The binder covers a stretch of exposed β-sheet, with its adjoining loops and helical residues, on ribonuclease P protein component 1 from Halococcus. One binder strand pairs with a target strand through backbone hydrogen bonds, while a binder helix lies over the face of the sheet. All structures and outcomes described here are computed predictions, and none has been checked by experiment.

Target sequence: MAPTAETVARHELRGLQTRVAAASNGSLVGIEGSVVSESENTLVVEQGERTKRVPKAGATFEFALEGEHATVAGERLVAPPARRTETTGDSKWR

Starting minibinder, 86 residues: LKYRLSREATAALAAFLAREGLSFILYENSKMIYLRIFNEDIKALEVRRRLNEILERVGSDYVAGPPIPDPEGGWNIYFMRRSEAQ

Backbone model:
Amino acid sequence: MAPTAETVARHELRGLQTRVAAASNGSLVGIEGSVVSESENTLVVEQGERTKRVPKAGATFEFALEGEHATVAGERLVAPPARRTETTGDSKWR
Amino acid sequence: LKYRLSREATAALAAFLAREGLSFILYENSKMIYLRIFNEDIKALEVRRRLNEILERVGSDYVAGPPIPDPEGGWNIYFMRRSEAQ
């Protein structure tokens, strides 16, 4: 079953098609491919036969979903998938 | 998609929003294009003005509409075609 916008918000990003639309490190802009790995602070994107590690903070990611596109500020992806859907801040964000 | 920014426009908007440190998601689907900004205490009208400067510079067919408060905090900015924006 193809992933949906809800799957992205709740699930791991592995398997999704993504593209780095903007980054503080300009050499990362344009990295495009499938997400093959994710850590708390990093996405690993397979581009052709190579993999690229992209820090989440400081980058903006496009995700191609079925019938939709989402462009997401990377700091929103820094937390583990389960905590990314939380809109109420913890003590740090008050 | 019928409602979609050009790649050049998306990249320019994303670069600006990232440089300003804004927390956001830009959605494009079959019905609309809108920008969800999660930051609450910001100069939303200034953000809109800057978005429109960028869209003009890249020759986009779209303009950013007025920022609308989101019930859960932050802002929504919907995009309209220039021909439909009056």

Every mutation is made in the working design, meaning the best binder so far, beginning with this starting sequence.

What does I25D do to binder Ile25, which sits in the pairing strand against target Val72 and Arg76?

Prediction: The mutation is predicted to weaken binding, and the mutant cannot be placed reliably on the target. A charged group probably fits poorly against nonpolar Val72.

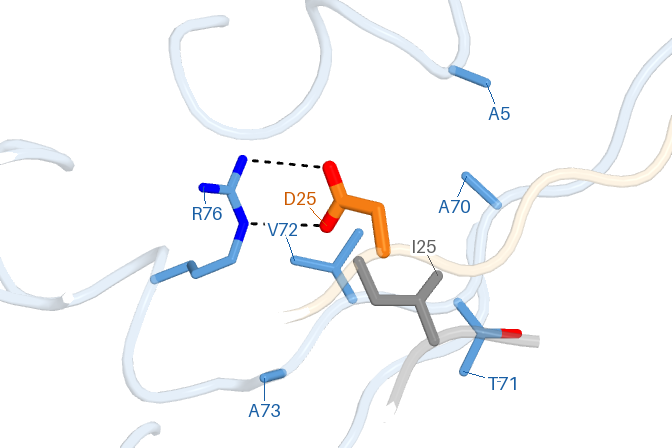
I25D near target Val72 and Arg76, with the old side chain gray, the new one orange and target residues blue. Each close-up shows one of several predicted models, with close polar atoms joined by dashes; a bond that most other predictions lack is treated as absent in the text.

Binder Phe38, in a loop, rests against target Arg76. How does F38E fare?

Prediction: Predicted affinity decreases. Glutamate keeps the contact and adds a salt bridge to Arg76, but an ion pair apparently cannot replace the broad aromatic ring.

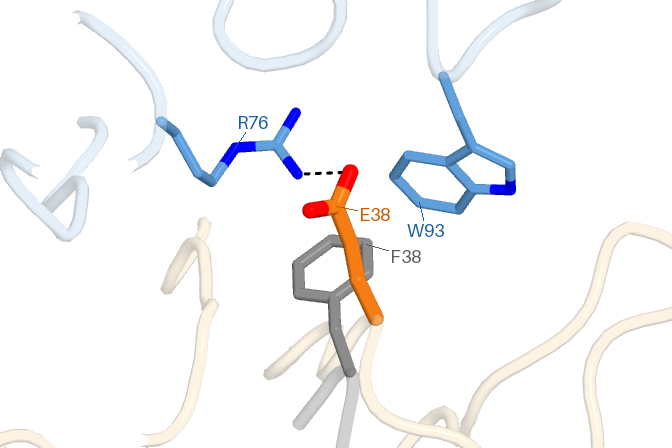
F38E beside target Arg76 and Trp93.

Thr10, in the binder's first helix, only grazes target Glu62 and Thr71. What follows from T10V?

Prediction: Predicted affinity is essentially unchanged, so threonine stays. The similarly sized valine settles against Thr71, a contact that seems to add little.

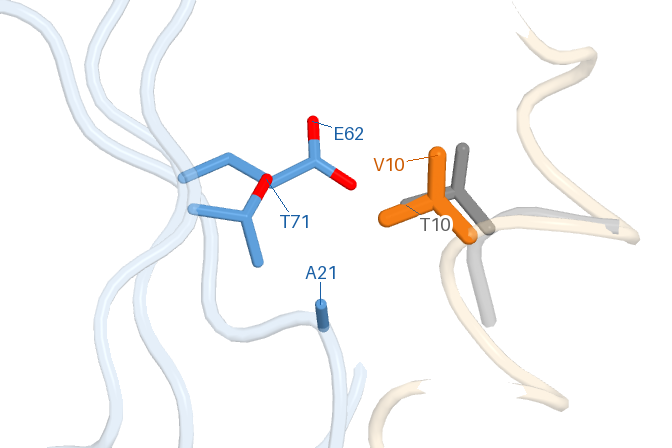
T10V with target Ala21, Glu62 and Thr71.

Tyr34, on the binder's second strand, has no lasting contact with the target. What happens with Y34R?

Prediction: This is predicted to strengthen binding, and Y34R enters the working design. The binder shifts its placement, and Arg34 forms a salt bridge with target Glu6. Its long, positive side chain plausibly suits this acidic spot, though the shift may also contribute.

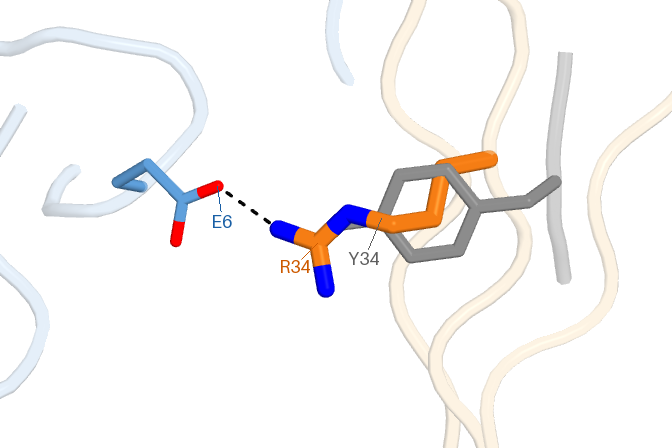
Y34R and target Glu6.

Binder Ser23 hydrogen-bonds to target Arg76 from a loop. What is the effect of S23D?

Prediction: Modelled affinity falls. Aspartate lies against Arg76 and forms a salt bridge, and binder Tyr27 gains a hydrogen bond to target Glu6. However, binder Glu28 now approaches target Glu62; that repulsion, or the extra bulk at position 23, may outweigh the gains.

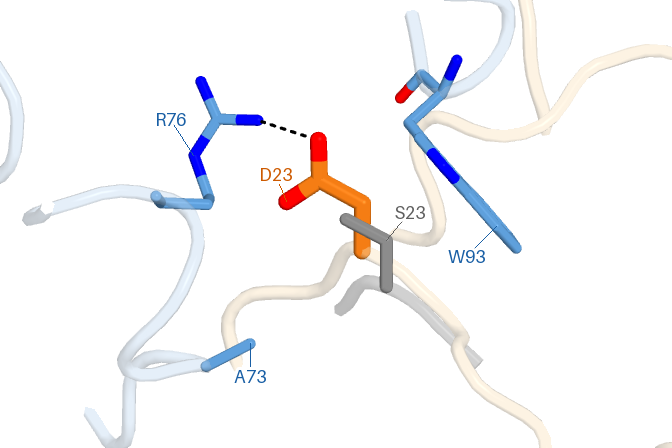
S23D near target Ala73, Arg76 and Trp93.

In the pairing strand, binder Leu26 packs against target Thr71 and shares a backbone hydrogen bond with it. Does L26S matter?

Prediction: Expected binding stays about level, and leucine is retained. Serine loses the packing but keeps the backbone bond, suggesting that the main chain matters most here.

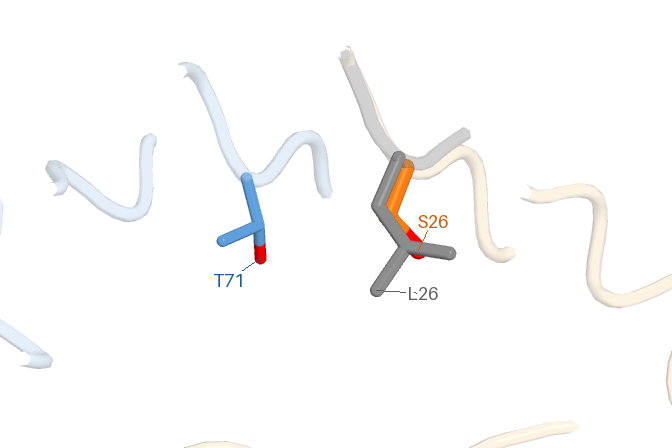
L26S opposite target Thr71.

Leu1, at the binder's N terminus, touches target Gly67, Glu68 and His69. What comes of L1I?

Prediction: Predicted affinity hardly moves, so Leu1 remains. Isoleucine, equally large and nonpolar, reaches the same residues.

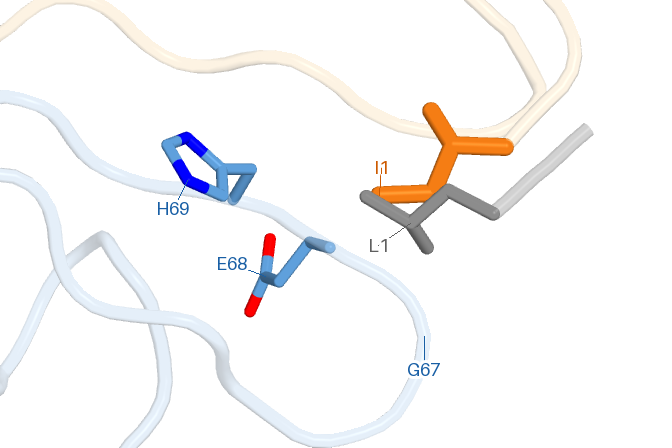
L1I alongside target Gly67, Glu68 and His69.

Binder Ser30, in a loop, just brushes target Gly67. How about S30D?

Prediction: No real change in binding is predicted, and the mutation is left out. Aspartate makes no consistent target contact and probably faces water.

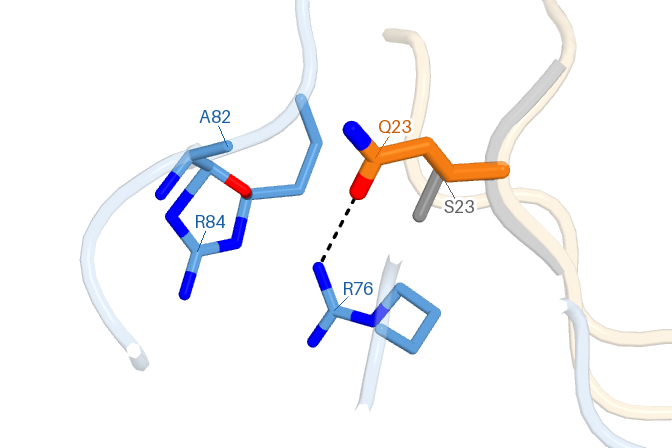
S23Q near target Arg76, Ala82 and Arg84, with the old binder laid onto the new pose.



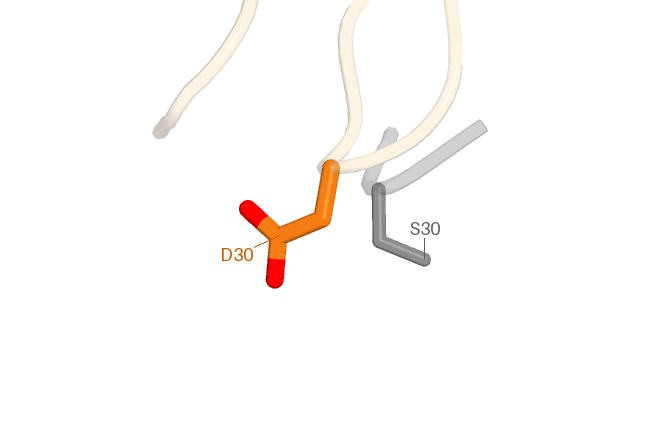
S30D, with no target residue close enough to be drawn.

Binder Glu28, in the pairing strand, forms a backbone hydrogen bond with target His69. What should E28S do?

Prediction: Predicted affinity decreases sharply. The backbone bond survives, so the contacts do not explain the loss.

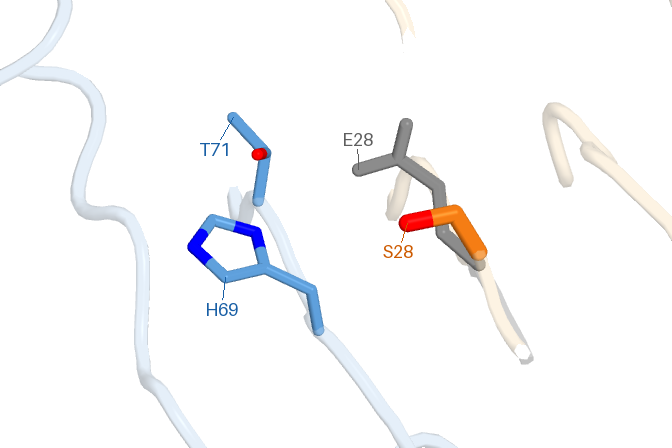
E28S with target His69 and Thr71.

What if binder Glu28, with its backbone bond to target His69, becomes nonpolar through E28L?

Prediction: This too is predicted to weaken binding greatly. The bond persists, although binder Arg4 stops packing against His69. Since neither serine nor leucine substitutes, the carboxylate itself may matter.

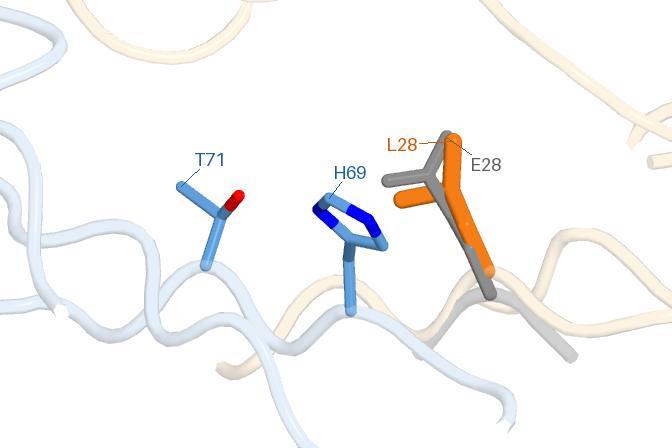
E28L near target His69 and Thr71.

In the working design, binder Ile25 leans on target Val72. How does I25R compare?

Prediction: Computed affinity drops steeply, and no dependable binding arrangement emerges. With both charges disfavored, the site probably needs a hydrophobic side chain.

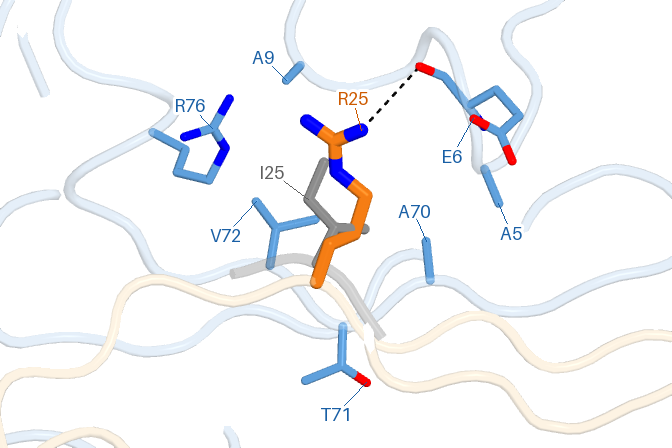
I25R among target Ala5, Ala9, Val72 and Arg76.

F38L replaces the binder ring lying against target Arg76 with a branched chain. What results?

Prediction: Binding is predicted to weaken substantially. Leucine still touches Arg76, but binder Ser23 loses its hydrogen bond there and binder Ile25 leaves target Val72. Binder Arg7 gains a salt bridge to target Glu32, while binder Glu28 nears target Glu62. The ring may help seat its neighbors.

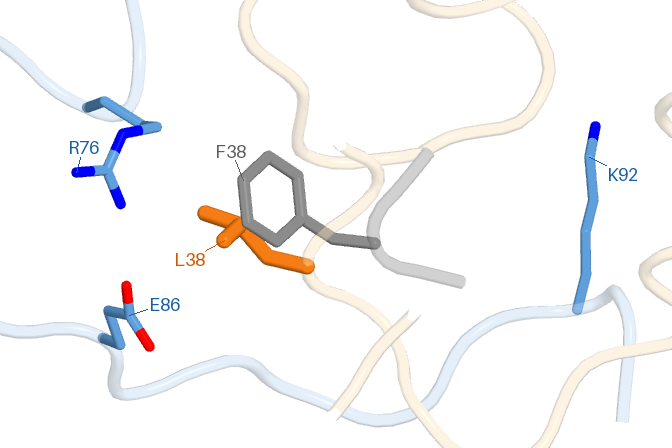
F38L with target Arg76, Glu86 and Lys92.

And F38M, which offers target Arg76 a flexible chain in place of that ring?

Prediction: Predicted affinity decreases, though less than with leucine. Methionine maintains the Arg76 contact, and binder Glu28 again approaches target Glu62. All three replacements suggest that a flat aromatic face suits this arginine best.

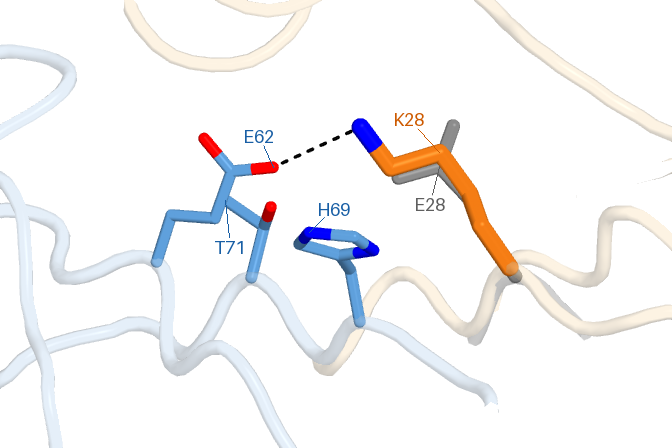
E28K with target Glu62, His69 and Thr71.



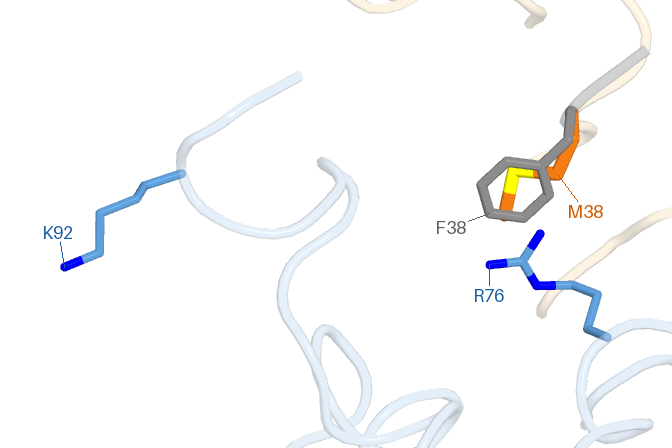
F38M beside target Arg76 and Lys92.

Arg36, on the binder's second strand, makes no regular target contact. What does R36W bring?

Prediction: A large decrease in affinity is predicted. Tryptophan touches target Arg83, outside the original site, so its bulk may push the binder into a poorer placement.

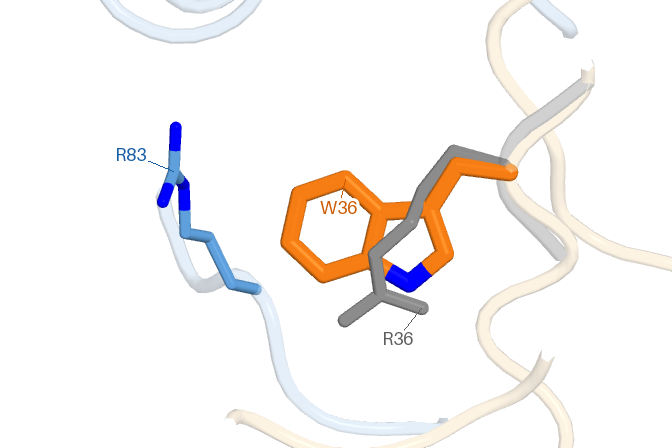
R36W and target Arg83, with the old binder laid onto the new pose.

Binder Tyr27, in the pairing strand, contacts target Ala5 and Glu6. Where does Y27I lead?

Prediction: It is predicted to strengthen binding greatly and joins Y34R in the working design. Isoleucine keeps both contacts, and binder Asn29 gains a hydrogen bond to target Glu68. A compact, β-branched residue favors strand geometry and may let the chains fit more closely.

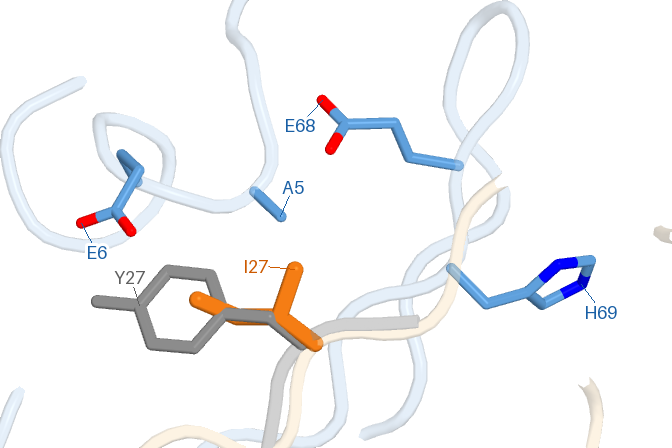
Y27I near target Ala5, Glu6 and Glu68.

Ala11, in the binder's first helix, scarcely reaches target Ala21 and Ala22. What changes with A11N?

Prediction: Predicted affinity increases, and A11N is carried forward. Asparagine hydrogen-bonds to target Arg19 and rests on Ala21, while binder Arg7 forms a salt bridge with target Glu32. These gains seem to outweigh binder Ile27 losing contact with target Glu6 and binder Glu28 nearing target Glu62.

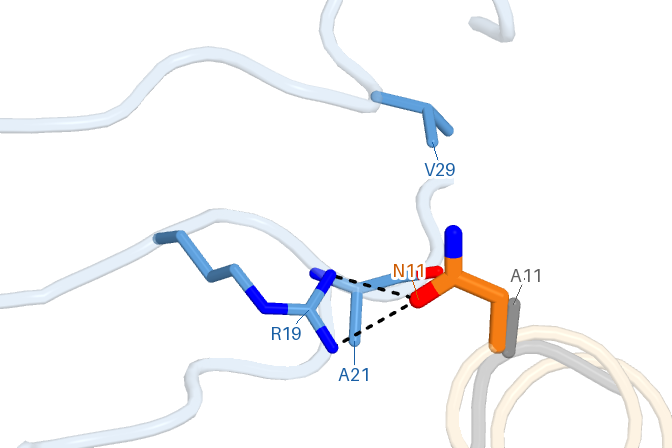
A11N with target Arg19, Ala21 and Val29.

S23T adds a methyl group to the binder serine that hydrogen-bonds to target Arg76. How does this mutant do?

Prediction: Binding is expected to weaken. Threonine presses against Arg76 without the hydrogen bond, and binder Ile25 also touches Arg76. Space here appears to favor the smaller serine.

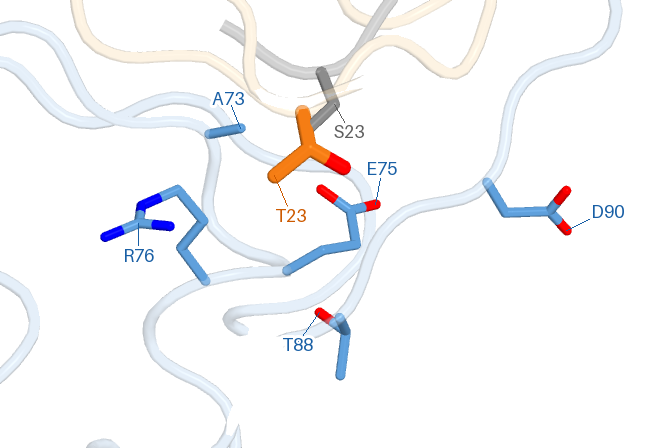
S23T near target Ala73, Glu75 and Arg76.

Two further mutants belong to the series, both compared with the working design carrying only Y34R, and neither is kept. What does S23Q, which precedes S30D, do to binder Ser23 and its hydrogen bond with target Arg76?

Prediction: Predicted affinity decreases greatly. Glutamine keeps a hydrogen bond and adds packing against Arg76, so its length is the likely problem.

What of E28K, which precedes F38M and reverses the charge of the binder residue backbone-bonded to target His69?

Prediction: It is predicted to weaken binding severely. Lysine keeps the bond, touches His69 and forms a salt bridge with target Glu62, but binder Leu1 and Arg4 lose their packing on His69. Again, the carboxylate seems important.

The best design overall is A11N/Y27I/Y34R, with a confidently modelled interface and predicted affinity far above that of the start.

Final sequence: LKYRLSREATNALAAFLAREGLSFILIENSKMIRLRIFNEDIKALEVRRRLNEILERVGSDYVAGPPIPDPEGGWNIYFMRRSEAQ

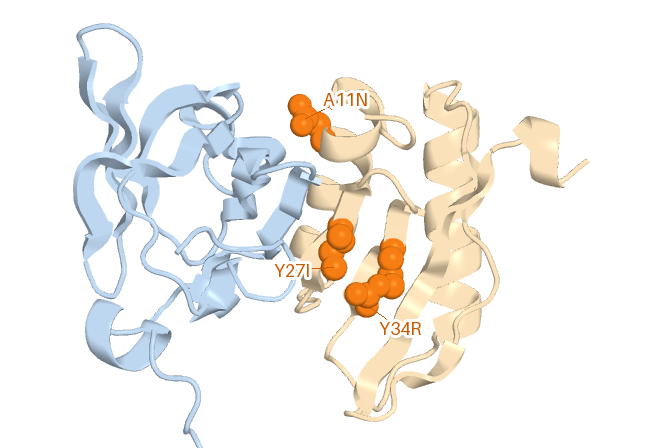
The final complex, with the target pale blue, the binder pale orange and side chains that differ from the start as orange spheres.

The predictions favor a binder strand whose Phe24, Leu26 and Glu28 pair through their backbones with target Ala73, Thr71 and His69. Along it, they favor hydrophobic Ile25 against target Val72, compact Ile27 against target Ala5, and glutamate at position 28 despite a nearby like charge. Target Arg76 is best met by the binder's small Ser23 and aromatic Phe38. Around this core, the binder benefits from positive Arg34 facing target Glu6 and the amide of Asn11 facing target Arg19.

Binder positions 1, 10, 26 and 30 tolerate the substitutions tried. The predictions disfavor charge at 25, larger residues at 23, replacing Glu28 or Phe38, and tryptophan at 36. They also caution against counting on a salt bridge alone, since new ones at binder positions 23, 28 and 38 all accompany lower predicted affinity.